# How a Nanobody Meets a Mixed Surface: A Guided Reading

How does a small protein grip a surface where greasy, polar and positively charged side chains sit side by side? Greasy patches want to be covered, while charges want a partner or water. A binding loop has to satisfy both at once.

## The two partners and the site

The target is a DUF86 domain-containing protein from Thermoprotei. The binder is a nanobody, a single antibody domain that usually binds through three loops: CDR1, CDR2 and CDR3. Structures and outcomes alike are computed by a prediction model, not measured, and may not reflect real binding.

Target sequence: MGRTTPSLKAAVEDYVRRFRRVSEILSSEDKIFIERFLEDLETTVSAYSHIGSTDPLEIFLIHLLRRIKILCKEAERK

Starting binder sequence: EVQLVESGGGLVQAGGSLRLSCVASGIDISDSLTAWYRQPPGNERDWVATIFKDRIGYADSVKGRFTVSRDNAKNTLYLQMNSLEPEDTATYYCWDDDDNIWGQGTLVTVSS

Predicted structure:
């Protein structure tokens, strides 16, 4: 019946654009730091979209938590 | 050292089958979200399938033709590819969510 919407990726990317827009009021260093959390989003969207949530906000939040986990693991190695 | 190593790629005729393996070391994939991706020549990496516990998802382009599975005793992720088409030609990668680790890839070439 309904079409598979192409919009989940686009909806999640809309959150990314909103974050980037808000980050313009931050220092250049903070903008660069925040950008690291926005990286690799397509991996999270694709890997999770068919086995879990189809809610764009939940996917975006899961992505941010994944990036935090990865950065913490990197810091522990140093 | 955490590593994922893919194998099983090769040249196959359209309509044929291949089974890819991804052997993990340094991590336990039994409760990990793991996935297969593929990168066609000259293109971006595309998602193929995800497995997490009893949940499995497939890209529309491979659904019904590809089957992902896991052997926890061997710490190995599998991708059974049937009814292969030339459009399936790509380097196939396995990926593990917990450590954000990618394998080196295994090339699959499907000729018509």

Both chains are numbered sequentially from their first residue. The target site is mostly helical. Ala47, Ile51, Ile62 and Leu65 are its greasy members, Thr43, Thr44, Tyr48 and His50 add polar groups, and Arg66 and Lys69 carry positive charge. Asp40 adds a negative charge nearby.

The model finds no dependable placement for the starting binder, so the first contacts cannot be read with confidence. Each step below changes the best design so far. Try answering before reading on.

## CDR2 and CDR3 in the starting binder

Step 1. Real talk: are arginine 55 to serine, tyrosine 58 to arginine (both CDR2) and tryptophan 95 to glutamine (CDR3) bad news for binding?

Prediction: Yes, binding suffers, and the starting binder stays the best design so far. Neither version has a reliable placement, so contacts cannot explain the drop. One possible reason is that glutamine gives up tryptophan's large aromatic surface, but three substitutions came together.

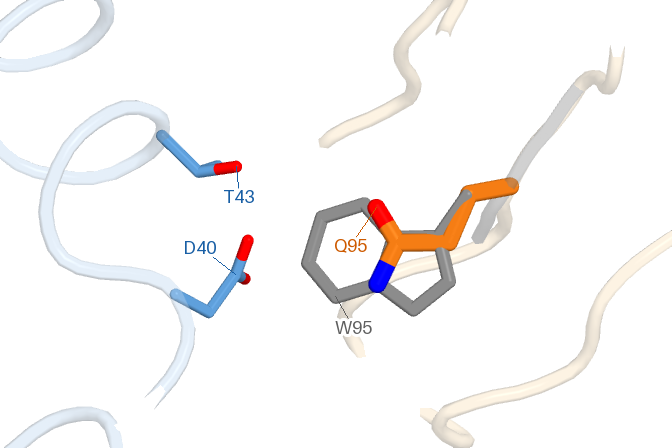
Tryptophan 95 to glutamine near target Asp40 and Thr43, with the old binder laid onto the new pose; old side chain gray, new one orange, target residues blue. These views use one predicted model apiece and draw its polar contacts as dashes; the text goes by what most predictions agree on, which may be fewer bonds.

Step 2. True or false: aspartate 98 to tryptophan with asparagine 100 to aspartate, both in CDR3, would cost the binder some of its binding to the target.

Prediction: False; binding is retained at about the same level, and the starting binder is kept. One substitution swaps a negative charge for a broad aromatic ring, and the other adds a negative charge. With no trustworthy contacts on either side, their separate effects stay hidden.

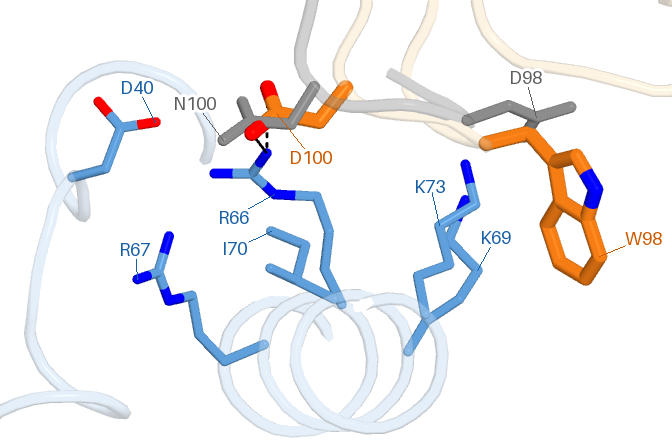
Aspartate 98 to tryptophan and asparagine 100 to aspartate, near target residues including Asp40, Arg66 and Lys69.

Step 3. Are isoleucine 56 to alanine, glycine 57 to asparagine (both CDR2) and aspartate 99 to tyrosine (CDR3) deleterious to binding of the target?

Prediction: No, they are neutral together, and the starting binder remains the reference. CDR2 loses greasy bulk at 56 and gains a polar side chain at 57, while CDR3 trades a charge for an aromatic ring. The placement is still unreliable, so nothing shows whether these effects cancel or simply do not matter.

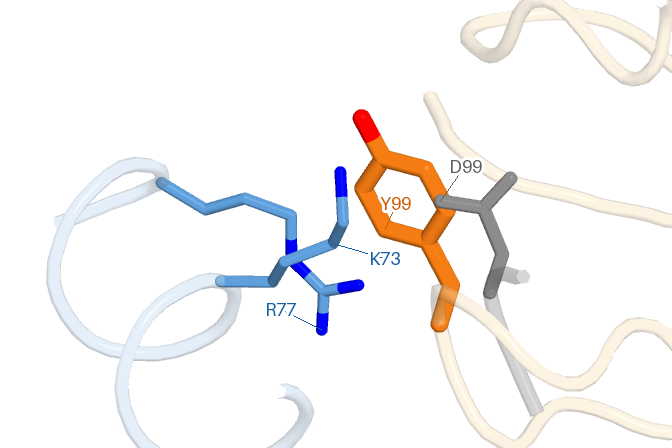
Aspartate 99 to tyrosine, near target Lys73 and Arg77.

Step 4. Could threonine 50 to aspartate and isoleucine 56 to arginine, both in CDR2, boost the avidity of the binder for the target?

Prediction: No, they likely reduce binding, so the starting binder is kept again. Both substitutions bring charge into CDR2. That may suit greasy neighbours such as the target's Ala47 and Ile51 poorly, though no dependable contacts confirm it.

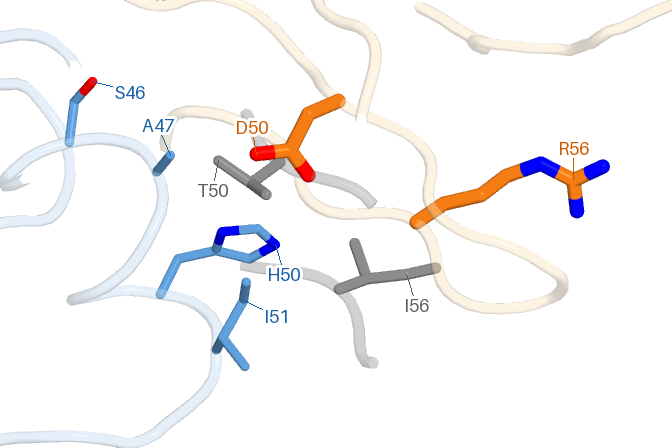
Threonine 50 to aspartate and isoleucine 56 to arginine, near target Ser46, Ala47, His50 and Ile51.

## The middle of CDR3 and its neighbour in CDR2

Step 5. Could I trouble you to assess whether aspartate 97 to tyrosine and aspartate 98 to tryptophan, both in CDR3, turn this binder into a better or a worse binder?

Prediction: A far better binder, and both substitutions are carried forward. A readable interface now appears. Tyr97 rests against the target's Thr43, Thr44, Ala47, Tyr48 and Arg66, with a hydrogen bond to Thr44 and another from its backbone to Arg66. Trp98 covers the target's Ile62, Leu65, Arg66 and Lys69. Aromatic side chains probably suit this mixed surface better than two aspartates, but the pair shares the credit.

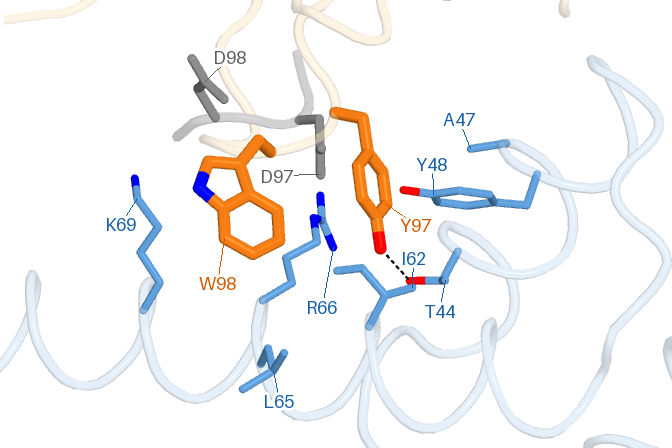
Aspartate 97 to tyrosine and aspartate 98 to tryptophan, near target residues including Thr44, Tyr48, Leu65 and Arg66.

Step 6. Do glycine 57 to threonine (CDR2) and tryptophan 98 to aspartate (CDR3) compromise binding relative to the best design so far?

Prediction: Yes, they compromise it severely, and the step 5 design stays. Thr57 gains a hydrogen bond to the backbone of the target's His50, which Gly57 only grazed. Asp98, however, keeps just slight contact with the target's Arg66, Lys69 and Ile70, and none with Ile62 or Leu65. A small charged group probably cannot replace tryptophan's greasy coverage.

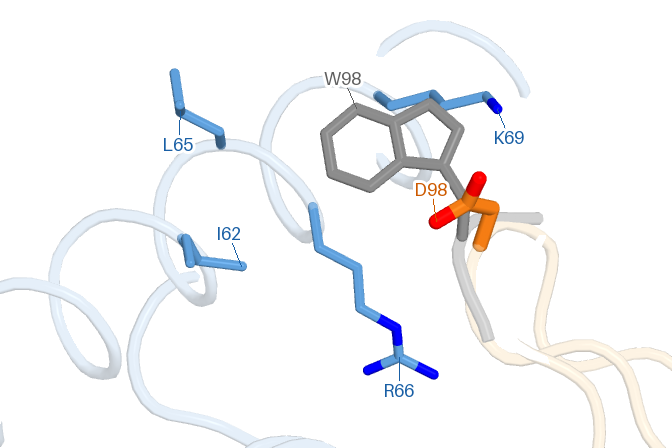
Tryptophan 98 to aspartate, near target Ile62, Leu65, Arg66 and Lys69.

Step 7. Real talk: are glycine 57 to serine (CDR2) and tryptophan 98 to glutamate (CDR3) bad news for binding?

Prediction: Yes, binding suffers badly, and the step 5 design is kept. Ser57 also hydrogen-bonds to the His50 backbone, and Glu98 forms a salt bridge with the target's Lys69. Yet contact with Ile62 and Leu65 disappears, as does a hydrogen bond from the binder's framework Trp47 to His50. The new charge pairing apparently does not repay the lost greasy contact.

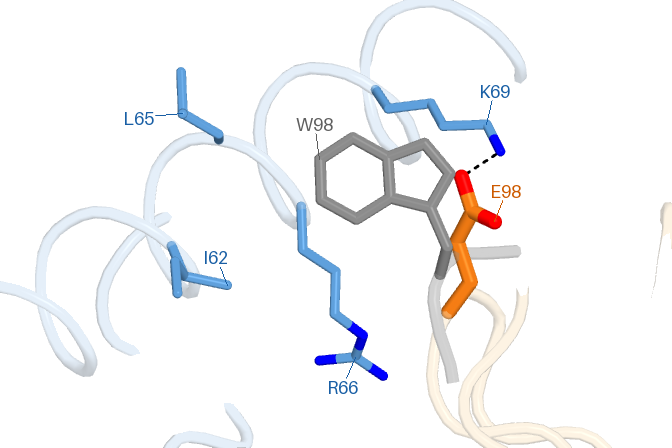
Tryptophan 98 to glutamate, near target Ile62, Leu65, Arg66 and Lys69.

## CDR2 and the start of CDR3

Step 8. True or false: phenylalanine 52 to leucine (CDR2) and tryptophan 95 to asparagine (CDR3) would cost the binder some of its binding to the target.

Prediction: True, and the loss is large, so the step 5 design stays. Leu52 still touches the target's Ile51, as Phe52 did. Trp95 had covered the target's Thr43 and Ala47, whereas Asn95 makes no lasting contact. The small polar side chain probably leaves that patch uncovered, though the two substitutions were not separated.

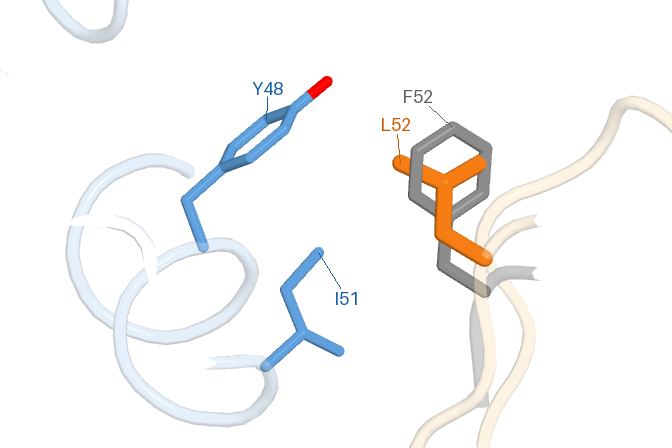
Phenylalanine 52 to leucine, near target Tyr48 and Ile51.

Step 9. Are isoleucine 56 to proline and glycine 57 to serine, both in CDR2, deleterious to binding of the target?

Prediction: Yes, strongly deleterious, and the step 5 design is kept. Neither Ile56 nor Pro56 holds a lasting contact. Ser57 gains its hydrogen bond to the His50 backbone, and the binder's Leu33 newly reaches the target's Ile51, but Arg55 lets go of Ile51. These modest exchanges do not explain so large a drop; proline's rigidity may disturb the loop.

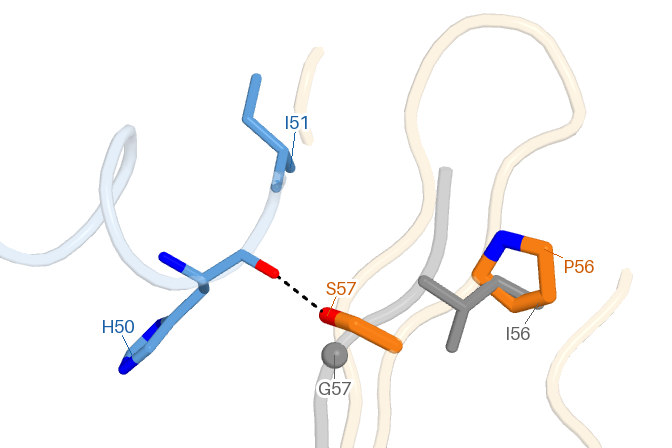
Glycine 57 to serine and isoleucine 56 to proline, near target His50 and Ile51.

## From CDR1 across to CDR3

Step 10. Could leucine 33 to methionine (CDR1), isoleucine 56 to asparagine (CDR2) and tyrosine 97 to leucine (CDR3) boost the avidity of the binder for the target?

Prediction: No, they likely reduce binding, and the step 5 design stays. Met33 keeps the target's Ala47 and Tyr48 and adds Ile51, while Asn56 only grazes Ile51. Leu97 keeps its backbone hydrogen bond to Arg66 but loses contact with Thr44. Leucine has no hydroxyl to hydrogen-bond there, which may contribute to the drop.

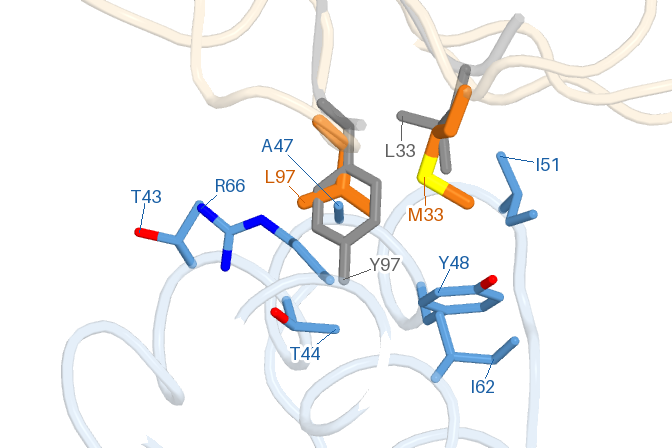
Tyrosine 97 to leucine and leucine 33 to methionine, near target residues including Thr44, Ala47, Tyr48 and Arg66.

Step 11. Could I trouble you to assess whether phenylalanine 52 to asparagine (CDR2), aspartate 99 to tryptophan and asparagine 100 to aspartate (both CDR3) turn this binder into a better or a worse binder?

Prediction: A better binder, and all three substitutions are carried forward. Asn52 still touches the target's Ile51. Trp99 gives up Asp99's salt bridge with Lys69 and only brushes that residue. Asp100 gains a salt bridge with Arg66, where Asn100 had little contact, despite sitting near the like-charged Asp40. Tyr97 also loses its contact with Thr43 and Ala47. The new opposite-charge pairing may help, but the trio cannot be untangled.

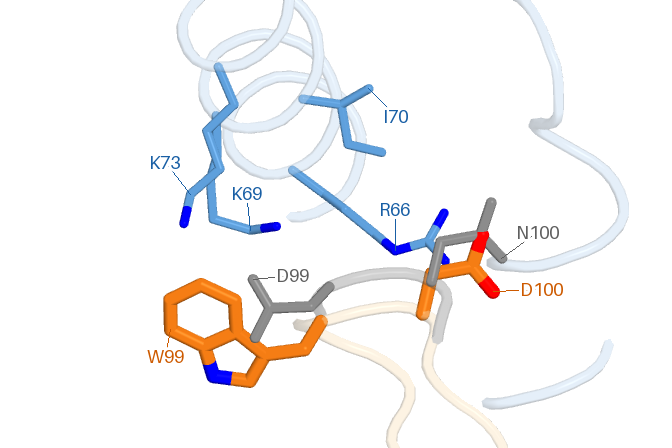
Aspartate 99 to tryptophan and asparagine 100 to aspartate, near target Arg66, Lys69, Ile70 and Lys73.

Step 12. Do threonine 50 to serine and isoleucine 56 to leucine, both in CDR2, compromise binding relative to the best design so far?

Prediction: No, the result matches it, and the step 11 design is kept. Ser50 touches the target's Ile51 more lightly than Thr50 did, and Leu56, like Ile56, makes only slight contact. Elsewhere, Leu33 gains Ile51 and Tyr97 gains Ala47 and Ile62, while Trp98 loses Ile62. These mild changes in size plausibly balance out.

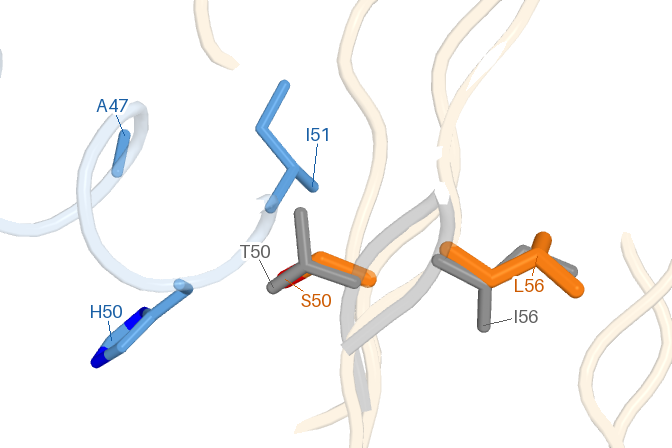
Threonine 50 to serine and isoleucine 56 to leucine, near target Ala47, His50 and Ile51.

Step 13. Real talk: are isoleucine 56 to methionine (CDR2), tyrosine 97 to tryptophan and tryptophan 99 to lysine (both CDR3) bad news for binding?

Prediction: Yes, binding suffers badly, and the step 11 design stays. The model no longer places the binder dependably, so the new contacts are unknown. Before the change, Tyr97 held the target's Thr44, Tyr48 and Arg66, while Trp99 grazed Lys69. Lysine at 99 may add repulsion near that positive charge, but its share of the loss is unclear.

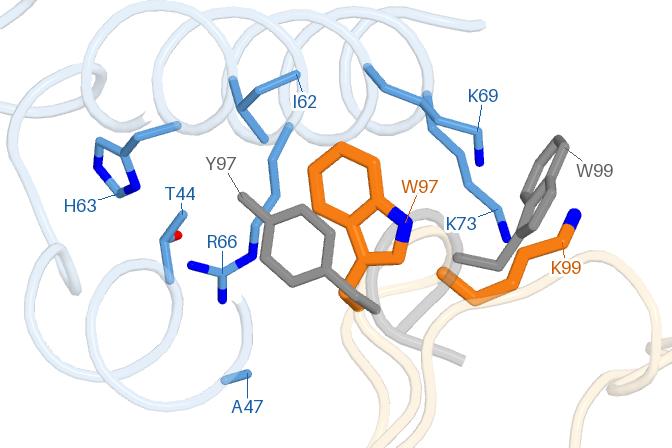
Tyrosine 97 to tryptophan and tryptophan 99 to lysine, near target residues including Thr44, Ala47, Arg66 and Lys69.

Step 14. True or false: arginine 55 to aspartate (CDR2) and tyrosine 97 to isoleucine (CDR3) would cost the binder some of its binding to the target.

Prediction: True, and the loss is large; the step 11 design is kept. Arg55 had touched the target's Ile51, and Tyr97 had held Thr44, Tyr48 and Arg66. The altered binder has no dependable placement. Isoleucine lacks both the ring and the hydroxyl of tyrosine, a likely handicap, though Asp55 may share the blame.

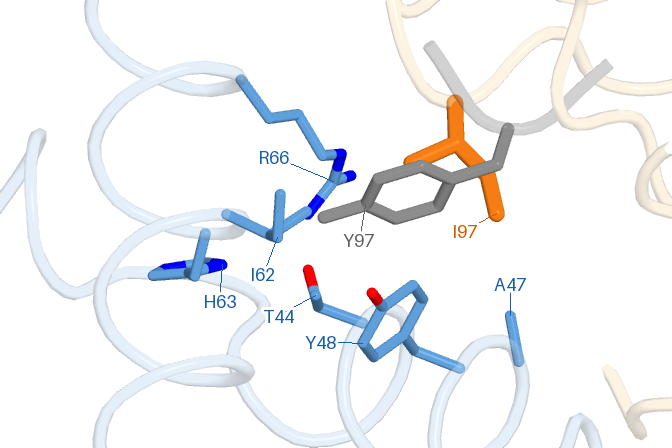
Tyrosine 97 to isoleucine, near target residues including Thr44, Ala47, Tyr48 and Arg66.

Step 15. Are leucine 33 to phenylalanine (CDR1), threonine 50 to isoleucine and arginine 55 to asparagine (both CDR2) deleterious to binding of the target?

Prediction: Yes, deleterious, and the step 11 design stays. Phe33 adds the target's Ile51 to its contacts, Ile50 adds Ala47 and His50, and Asn55 keeps Ile51. But Trp47 loses its hydrogen bond to His50, and Trp95 loses Ala47. Bulkier greasy groups may gain local contact at the expense of neighbours.

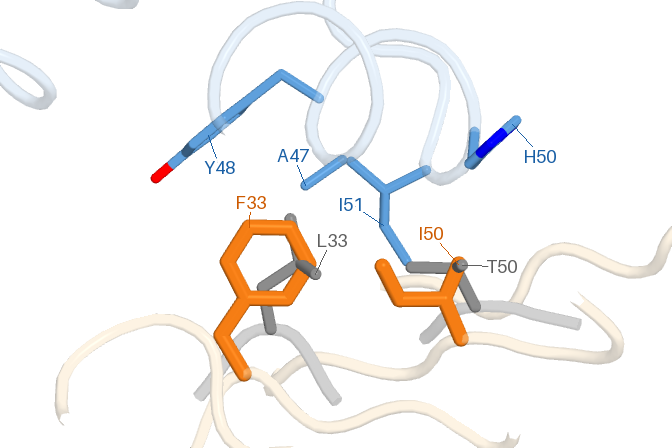
Leucine 33 to phenylalanine and threonine 50 to isoleucine, near target Ala47, Tyr48, His50 and Ile51.

Step 16. Could glycine 57 to glutamine (CDR2), tryptophan 95 to tyrosine and tryptophan 98 to tyrosine (both CDR3) boost the avidity of the binder for the target?

Prediction: No, they likely reduce binding by a wide margin. Trp95 had covered the target's Thr43 and Ala47, and Trp98 had covered Ile62, Leu65, Arg66 and Lys69, with a backbone hydrogen bond to Lys69. The new version has no dependable placement. Tyrosine is aromatic but smaller than tryptophan, so lost coverage is one possible reason.

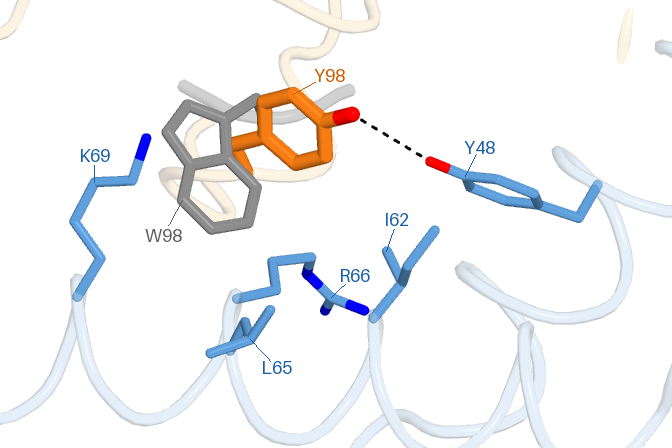
Tryptophan 98 to tyrosine, near target Tyr48, Ile62, Leu65, Arg66 and Lys69.

## The whole interface

The best design overall is the one from step 11. It is predicted to be far better than the starting binder, with moderate confidence in its modelled interface.

Best binder sequence: EVQLVESGGGLVQAGGSLRLSCVASGIDISDSLTAWYRQPPGNERDWVATINKDRIGYADSVKGRFTVSRDNAKNTLYLQMNSLEPEDTATYYCWDYWWDIWGQGTLVTVSS

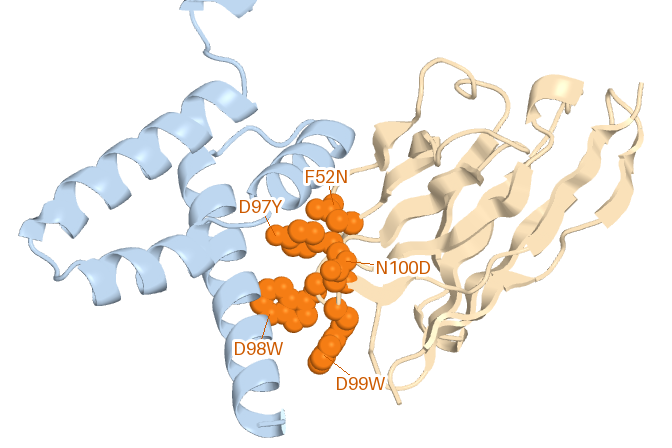
The whole complex, with the target pale blue, the binder pale orange, and the side chains that differ from the starting binder shown as orange spheres.

## What this target wants from a binder

The predictions favor a CDR3 that leads with aromatic side chains. At 97, tyrosine combines a ring with a hydroxyl, meeting the target's Thr44, Tyr48 and Arg66; leucine, isoleucine and tryptophan all appear in weaker combinations. At 98, tryptophan covers the greasy Ile62 and Leu65 beside the charged Arg66 and Lys69. Aspartate, glutamate and tyrosine there all coincide with large predicted losses, but position 57 changed each time too. At 95, tryptophan covers Thr43 and Ala47, and every replacement tried came with a predicted loss, always alongside other substitutions.

At 100, aspartate offers a negative partner for Arg66, although it showed no benefit in the starting binder. Position 99 is less clear: aspartate and tryptophan both occur in favored designs, while lysine risks repulsion near Lys69.

CDR1 and CDR2 play supporting roles. Leu33 covers Ala47 and Tyr48, while Thr50, Asn52 and Arg55 touch Ile51, and framework Trp47 bonds to His50. Modest side chains seem sufficient here, and extra greasy bulk at 33 and 50 did not help in the combination tried. Glycine is the safer choice at 57, since a new hydrogen bond to His50 never brought a predicted gain.

Above all, the predictions caution against trading broad aromatic coverage for a single new charge pair or hydrogen bond.